# A minibinder against a cupin domain-containing protein

The starting design was a 67-residue helical minibinder that lay against its target, a cupin domain-containing protein from Actinomycetes, using mainly its first and fourth helices. The structures and outcomes described here are unverified predictions, computed rather than measured.

Target sequence: MAGTHKKPEELDTELTGGIKSGGEEWGEFTVRYVEVPAGTDVTPLLKGMPGDLCQCPHWGLMLKGEMWQRYADGSEMVTREGELFYWPPGHTGINHVDATFIEFSPTTDLRPVIEHMARLLE

Starting binder: SYQKLFSMSISELMEVAQEEIDKQDGKAREEYEEVYDALDEMEKAGSTDKVKQRMLTAKILMLLVSQ

Computed backbone of the complex, before any changes:
């Protein structure tokens, strides 16, 4: 595959479970542009996954706002605007403010999560 | 389809909660009643608080997927 480049907002997005997101496979990784409105809790969308959490690691950049990550042990972290991030396996997320970010994830880890969320929302 | 929850009005969400209240008992029923009451309060107040509505929608989804 030849190299590619585009602005994050040029990724083709759709609205799923109140979250606007779009993605594209670049080599072994999927890049996603995600807009998560304030008041979004992704935890219900993960019900039935191992640990009822997202097991796909994410690397990325917070473009706007903040995201709260929660882990199985009850610990939390906050990723703030302008920060690079690494969200290890076993996380969920909630937004108290609008957030926009880009993330890179191994496609083989991401696909089951995306498919699970889609099946649950059917 | 659970996807429709995210496009429903407050009154439509109250109908979903009421349907579950009519079917459930115990703790599950109580949780749906709490959501219904919060939505009812918003509707009576004429609230346009999109954040609170989205949080209550997520709570309904959590209850539905947990049964």
């Amino acid at each position: 595959m030849a190299g590619t480049h585009k602005k994050p907002e040029e990724l083709d997005t759709e609205l799923t479970g109140g979250i606007k997101s779009g993605g594209e496979e670049w080599g072994e990784f999927t890049v996603r542009y995600v807009e998560v409105p304030a008041g979004t809790d992704v935890t219900p969308l993960l019900k039935g996954m191992p640990g009822d959490l997202c097991q796909c690691p994410h690397w990325g950049l917070m473009l706007k706002g903040e995201m709260w990550q929660r882990y199985a042990d009850g610990s939390e972290m906050v990723t703030r605007e302008g920060e690079l991030f690494y969200w290890p396996p076993g996380h969920t997320g909630i937004n108290h403010v609008d957030a926009t970010f880009i993330e890179f994830s191994p496609t083989t880890d991401l696909r089951p999560v995306i498919e699970h969320m889609a099946r649950l929302l059917e | 389809s659970y996807q429709k929850l995210f496009s429903m009005s407050i009154s439509e969400l109250m109908e979903v909660a009421q349907e579950e209240i009519d079917k459930q008992d115990g703790k599950a029923r109580e949780e749906y009643e709490e959501v219904y009451d919060a939505l009812d309060e918003m509707e009576k107040a004429g609230s346009t608080d999109k954040v609170k509505q989205r949080m209550l929608t997520a709570k309904i989804l959590m209850l539905l997927v947990s049964q």

At the binder's N-terminus, S1, Y2 and Q3 hydrogen-bonded to the backbone of target L121. Q3 also bonded to the target backbone at L15 and G17, and F6 rested on the G17–G18 loop. Along helix 4, binder V51, R54 and M55 covered the target's P37–G39 loop, while L61, M62 and V65 followed the stretch from T43 to K47.

Each candidate was compared with the reference, meaning the best design up to that point.

## A58R

Adding A58R to the binder was predicted to make binding much weaker. The alanine, in helix 4, had only grazed target D41 and P44, and with arginine no reliable pose emerged. A nearby aspartate might seem to invite a positive charge, but the site may be too enclosed for one.

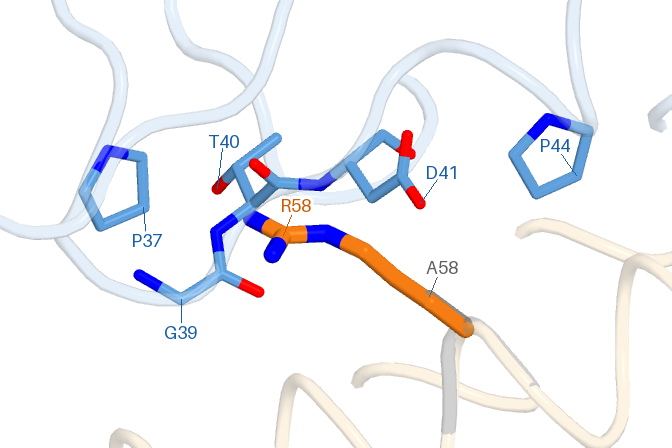
A58R overlaid on the reference pose near target D41 and P44, with the old side chain gray, the new one orange and target residues blue. These views use one predicted model apiece and draw its polar contacts as dashes; the description keeps to bonds found in a majority of the models.

## S1A and L61Y

With S1A and L61Y adopted, the target was expected to be held far more weakly. Binder S1 had bonded to the backbone of target L121, and L61 had rested on P44 and L45. The candidate could not be placed with confidence. Tyrosine may be too bulky for that helical patch, though the serine's hydroxyl was lost too.

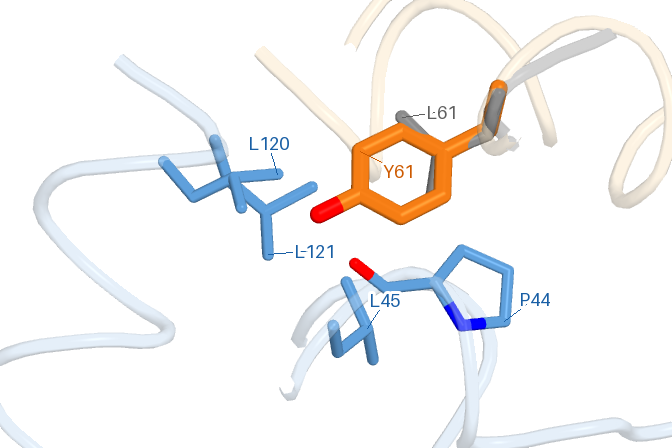
L61Y overlaid on the reference pose beside target P44 and L45.

## A58F

When A58F was introduced, predicted binding improved greatly. Where alanine had hardly reached the target, phenylalanine lay against T40 and D41. Binder S1, R54 and V65 gained contacts with target E122, G18 and P44 respectively, while R54 lost its bond to A38 and M55 its contact with I94.

The ring probably filled an empty space without burying a charge, as arginine might have done. This candidate became the reference.

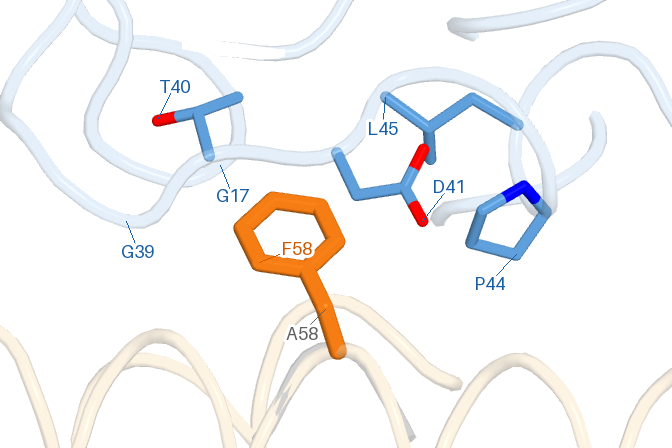
A58F with target T40, D41, P44 and L45.

## S1Y and F6Q

There was reason to expect that S1Y with F6Q would make binding much weaker. In the reference, binder S1 met target L121 and E122, and F6 covered G17. The pair gave no dependable pose. Glycine leaves its backbone exposed, a surface that a flat ring plausibly covers better than glutamine, but the mutations were not separated.

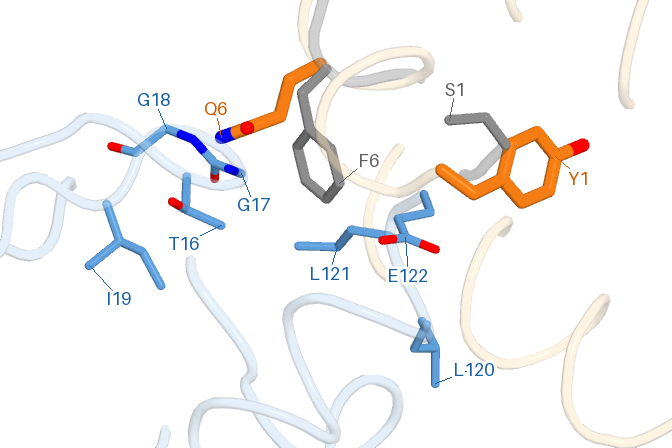
F6Q and S1Y overlaid on the reference pose near target G17, L121 and E122.

## F6Y

Adding F6Y alone was predicted to weaken binding sharply. Tyrosine preserved the ring that had lain on target G17, yet the model found no convincing complex. I would infer that the extra hydroxyl lacked either room or a hydrogen-bonding partner.

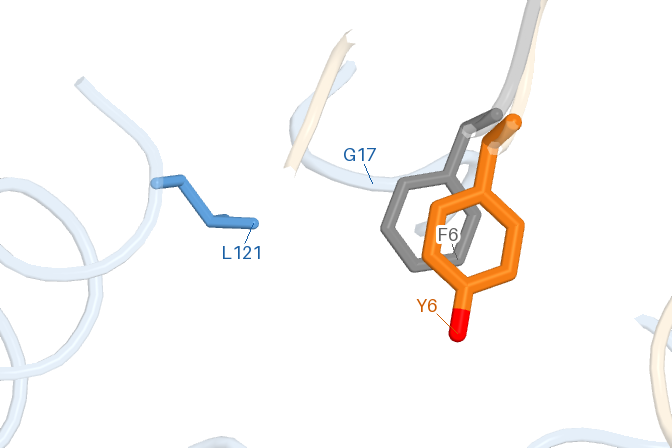
F6Y overlaid on the reference pose by target G17 and L121.

## R54K and L61T

Were R54K and L61T adopted, the modelled hold on the target would be far weaker. Binder R54 had lain across target G18, P37 and G39, hydrogen-bonding to T40 and the G17 backbone. Lysine keeps the charge but lacks the branched guanidinium, and threonine offers P44 and L45 less nonpolar surface than leucine. Either could explain why no reliable pose remained.

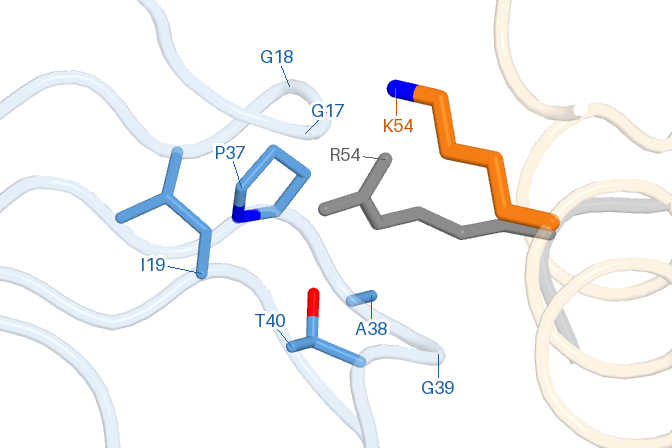
R54K overlaid on the reference pose among target G17, G18, P37 and T40.

## S1D and L61A

When S1D and L61A were introduced, computed binding fell steeply, and the binder's placement became uncertain. Aspartate would bring a negative charge near target E122, while alanine would remove most of the side chain covering P44 and L45. Their separate costs were unknown.

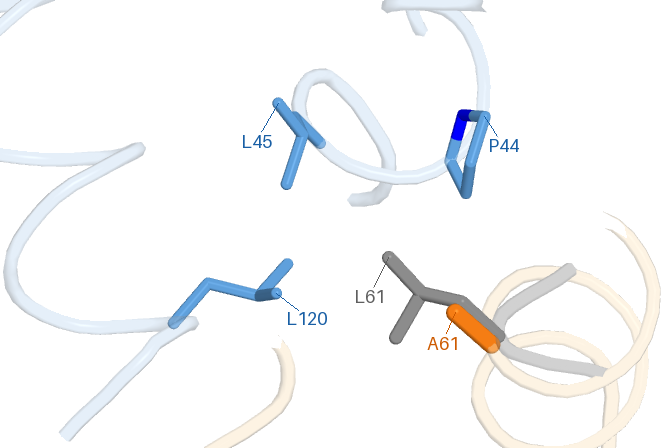
L61A overlaid on the reference pose next to target P44, L45 and L120.

## F6H

There was reason to expect much weaker binding from F6H. Histidine put a smaller, more polar ring in place of the one on target G17, and no trustworthy pose resulted. Taken with tyrosine, this suggested that an aromatic ring was not enough and that it needed to be nonpolar.

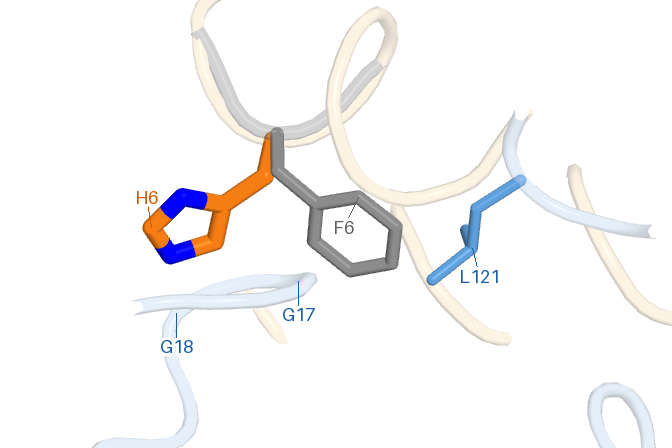
F6H overlaid on the reference pose near target G17 and G18.

## R54I

Adding R54I was predicted to make binding far weaker, and the complex could no longer be modelled confidently. Isoleucine is short and branched, and its side chain cannot replace arginine's hydrogen bonds to target G17 and T40. Reach and polarity both seemed to matter between these two loops.

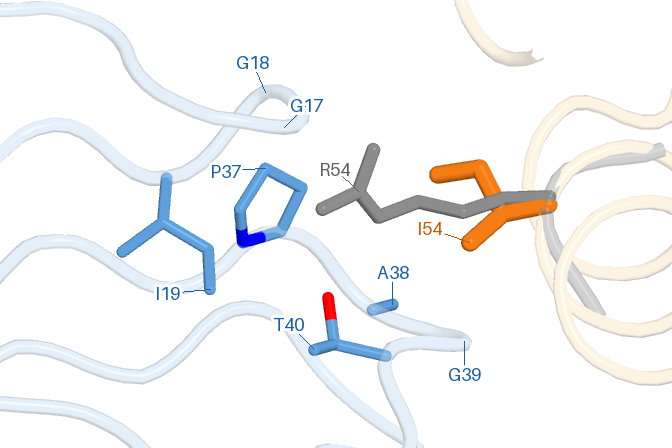
R54I overlaid on the reference pose with target G17, P37, G39 and T40.

## Q3N and F6I

With Q3N and F6I adopted, the expected hold on the target was much weaker. Binder N3 kept the bond to the G17 backbone but lost glutamine's contacts with L121, and I6 still touched G17. Binder Y2 left L120 and picked up G17, while R54 lost G18 and L61 lost L45. The smaller side chains may have let helix 1 shift, disturbing helix 4 as well.

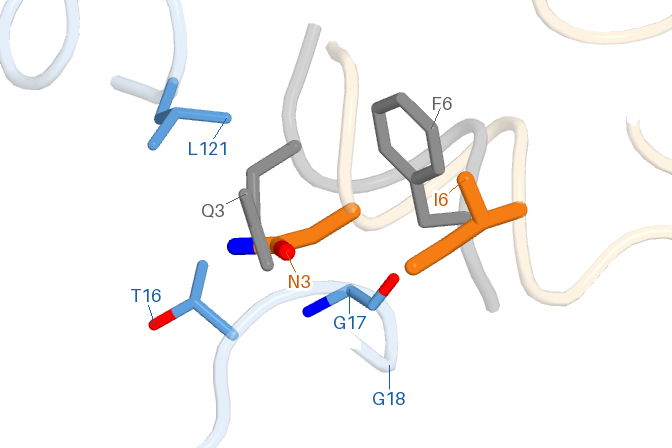
Q3N and F6I beside target T16, G17, G18 and L121.

## V65R

When V65R was introduced, predicted binding weakened greatly. The valine, near the end of helix 4, had nestled among target P44, K47 and L120; arginine yielded no credible pose. Its length and its positive charge beside K47 were both likely liabilities.

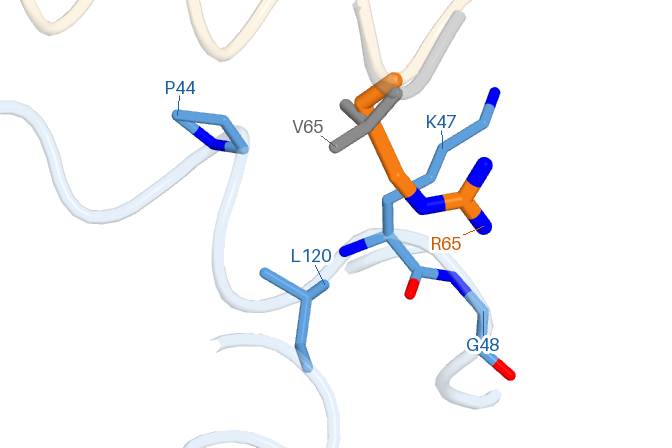
V65R overlaid on the reference pose near target P44, K47 and L120.

## F6W and R54N

There was reason to expect that F6W with R54N would weaken binding severely, and no placement was convincing. Tryptophan enlarged the ring over target G17, while asparagine was probably too short to link G17 and T40 as arginine had. The pairing left tryptophan's own effect unresolved.

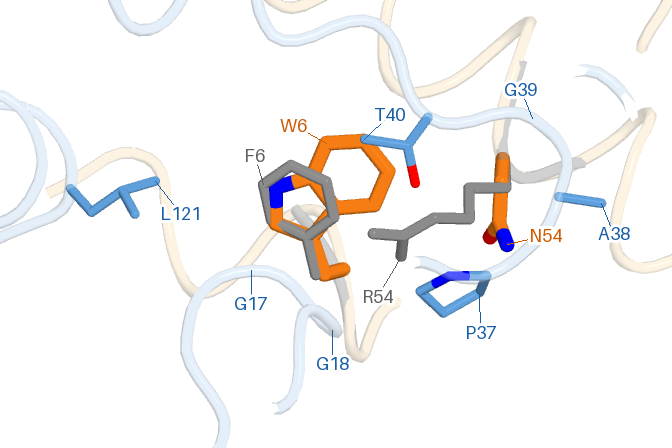
R54N and F6W overlaid on the reference pose around target G17, G18 and T40.

## S1K

Adding S1K was predicted to leave binding about the same. Serine had bonded to the backbone of target L121 and touched E122. Lysine still touched E122 and bonded to both residues through its own backbone, which suggested that the side chain mattered little here. The mutation was not carried forward.

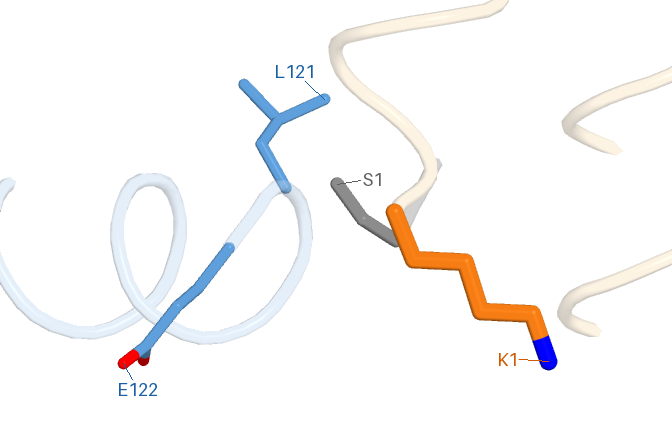
S1K with target L121 and E122.

## F6M and M55E

Were F6M and M55E adopted, the target would be held more weakly in the model. Binder M6 still met target G17 and E55 still met G39, but the N-terminus rearranged. Y2 traded L120 for T16 and G17, S1 lost E122, and Q3 lost its backbone bond to L121. This resembled the shift seen with Q3N and F6I, hinting that phenylalanine helped position helix 1, although glutamate may have contributed.

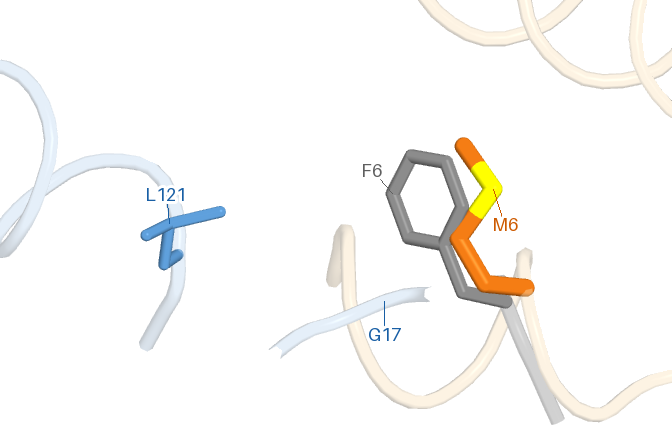
F6M near target G17 and L121.

## M55Q and M62G

When M55Q and M62G were introduced, predicted binding improved. Glutamine lay on target G39 as methionine had. Glycine gave up M62's packing against T43 and P44, only brushing the latter, and binder S1 lost its contact with E122. These contacts did not explain the gain, and neither mutation could be credited alone. Both were carried forward in the new reference.

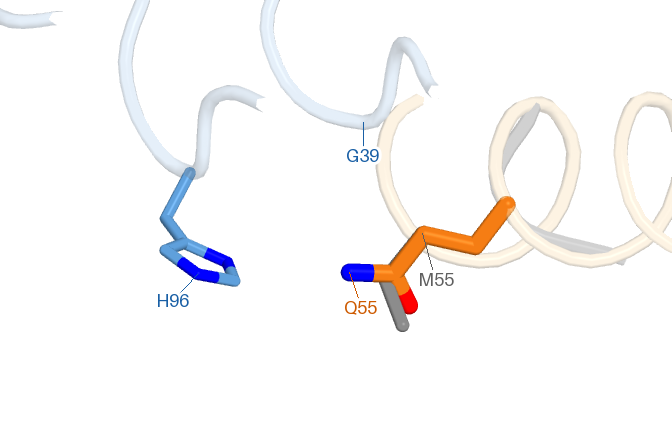
M55Q beside target G39 and H96.

## R54M

There was reason to expect that R54M would make binding weaker. Methionine kept the packing on target P37 and G39, but lost G18 and the hydrogen bonds that arginine now made to the G18 backbone and T40. Binder Y2 also lost L120. A long, flexible chain apparently did part of arginine's job, but not the polar part.

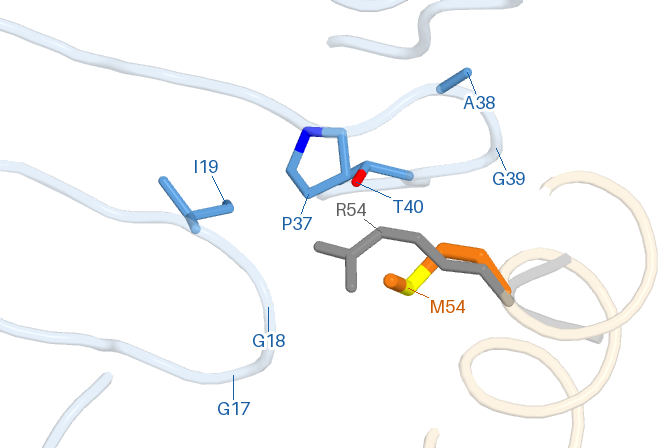
R54M among target G18, P37, G39 and T40.

## S1Y and V65D

Adding S1Y and V65D was predicted to make binding much weaker. Binder Y1 made a backbone bond to target E122 in place of serine's bond to L121, and D65 scarcely reached P44, K47 or L120, all of which valine had packed against. F58 gained P44, but R54 lost its bond to G18. Any attraction to K47 seemingly failed to repay the lost packing, though tyrosine could share the blame.

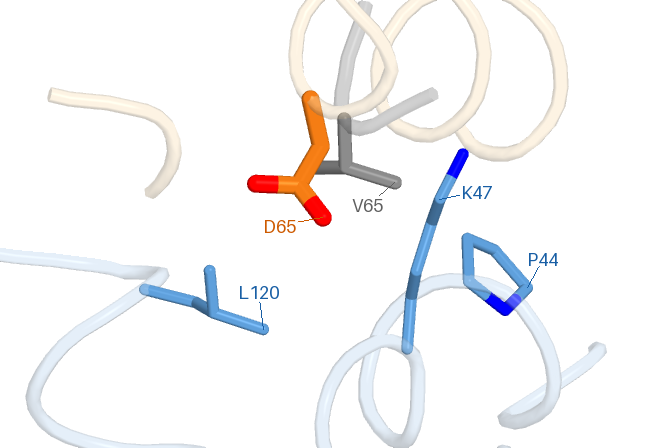
V65D with target P44, K47 and L120.

## Y2T and F58Q

With Y2T and F58Q adopted, the computed hold on the target was far weaker, and no pose could be trusted. Binder Y2 had covered target L120 and L121, and F58 had covered T40, D41 and L45. Exchanging both rings for smaller polar groups probably stripped packing from both helices at once.

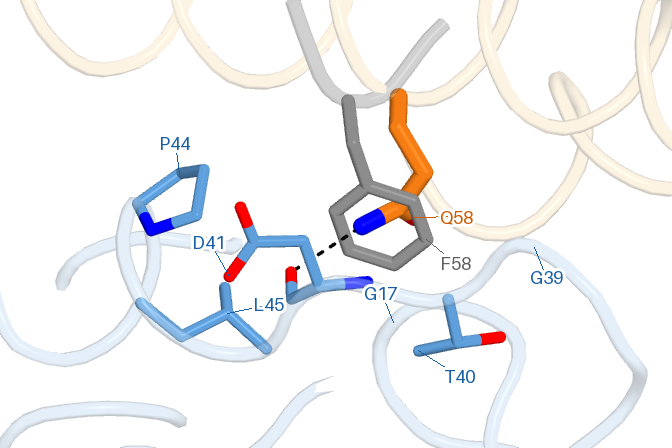
F58Q near target T40, D41 and L45.

## F58M and L61K

When F58M and L61K were introduced, predicted binding dropped sharply, again without a reliable pose. The two original side chains had shared target L45, with F58 also on T40 and D41 and L61 on P44. Methionine lacks the ring's flat face and lysine brings charge to a nonpolar patch, so either could have been responsible.

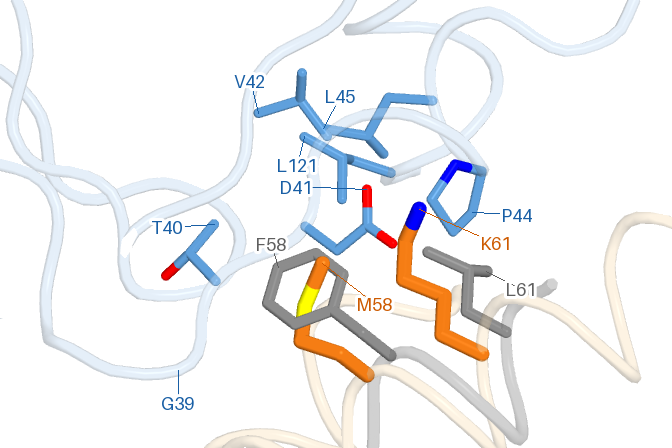
F58M and L61K overlaid on the reference pose by target T40, D41, P44 and L45.

## The final design

The best design overall carried A58F, M55Q and M62G. Its interface was modelled with confidence, and its predicted binding was far better than that of the starting design.

Final binder: SYQKLFSMSISELMEVAQEEIDKQDGKAREEYEEVYDALDEMEKAGSTDKVKQRQLTFKILGLLVSQ

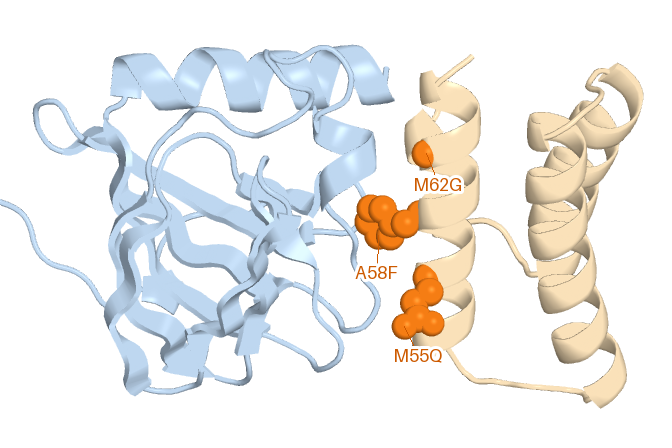
The whole final complex, with the target pale blue, the binder pale orange and side chains that differ from the start as orange spheres.

## What this target wants from a binder

The predictions favored a mostly nonpolar face on helix 4, with phenylalanine at binder position 58 against target T40, D41 and L45, leucine at 61 on P44 and L45, and compact valine at 65 among P44, K47 and L120. The case for leucine rested only on paired mutations. Beside this face, they favored arginine at 54, long enough to pack on the target's glycine-containing loops and able to hydrogen-bond to them. Glutamine at 55 and glycine at 62 were favored as a pair.

On helix 1, the model preferred phenylalanine at 6 over target G17 and G18. Binder Y2 and Q3 held the L120–L121 end of the target, largely through packing and backbone bonds, although neither was mutated alone. Position 1 accepted lysine as readily as serine.

The predictions argued against polar rings at 6, against giving up the arginine at 54, and against charged side chains at 58, 61 or 65, even where an opposite charge on the target lay close by.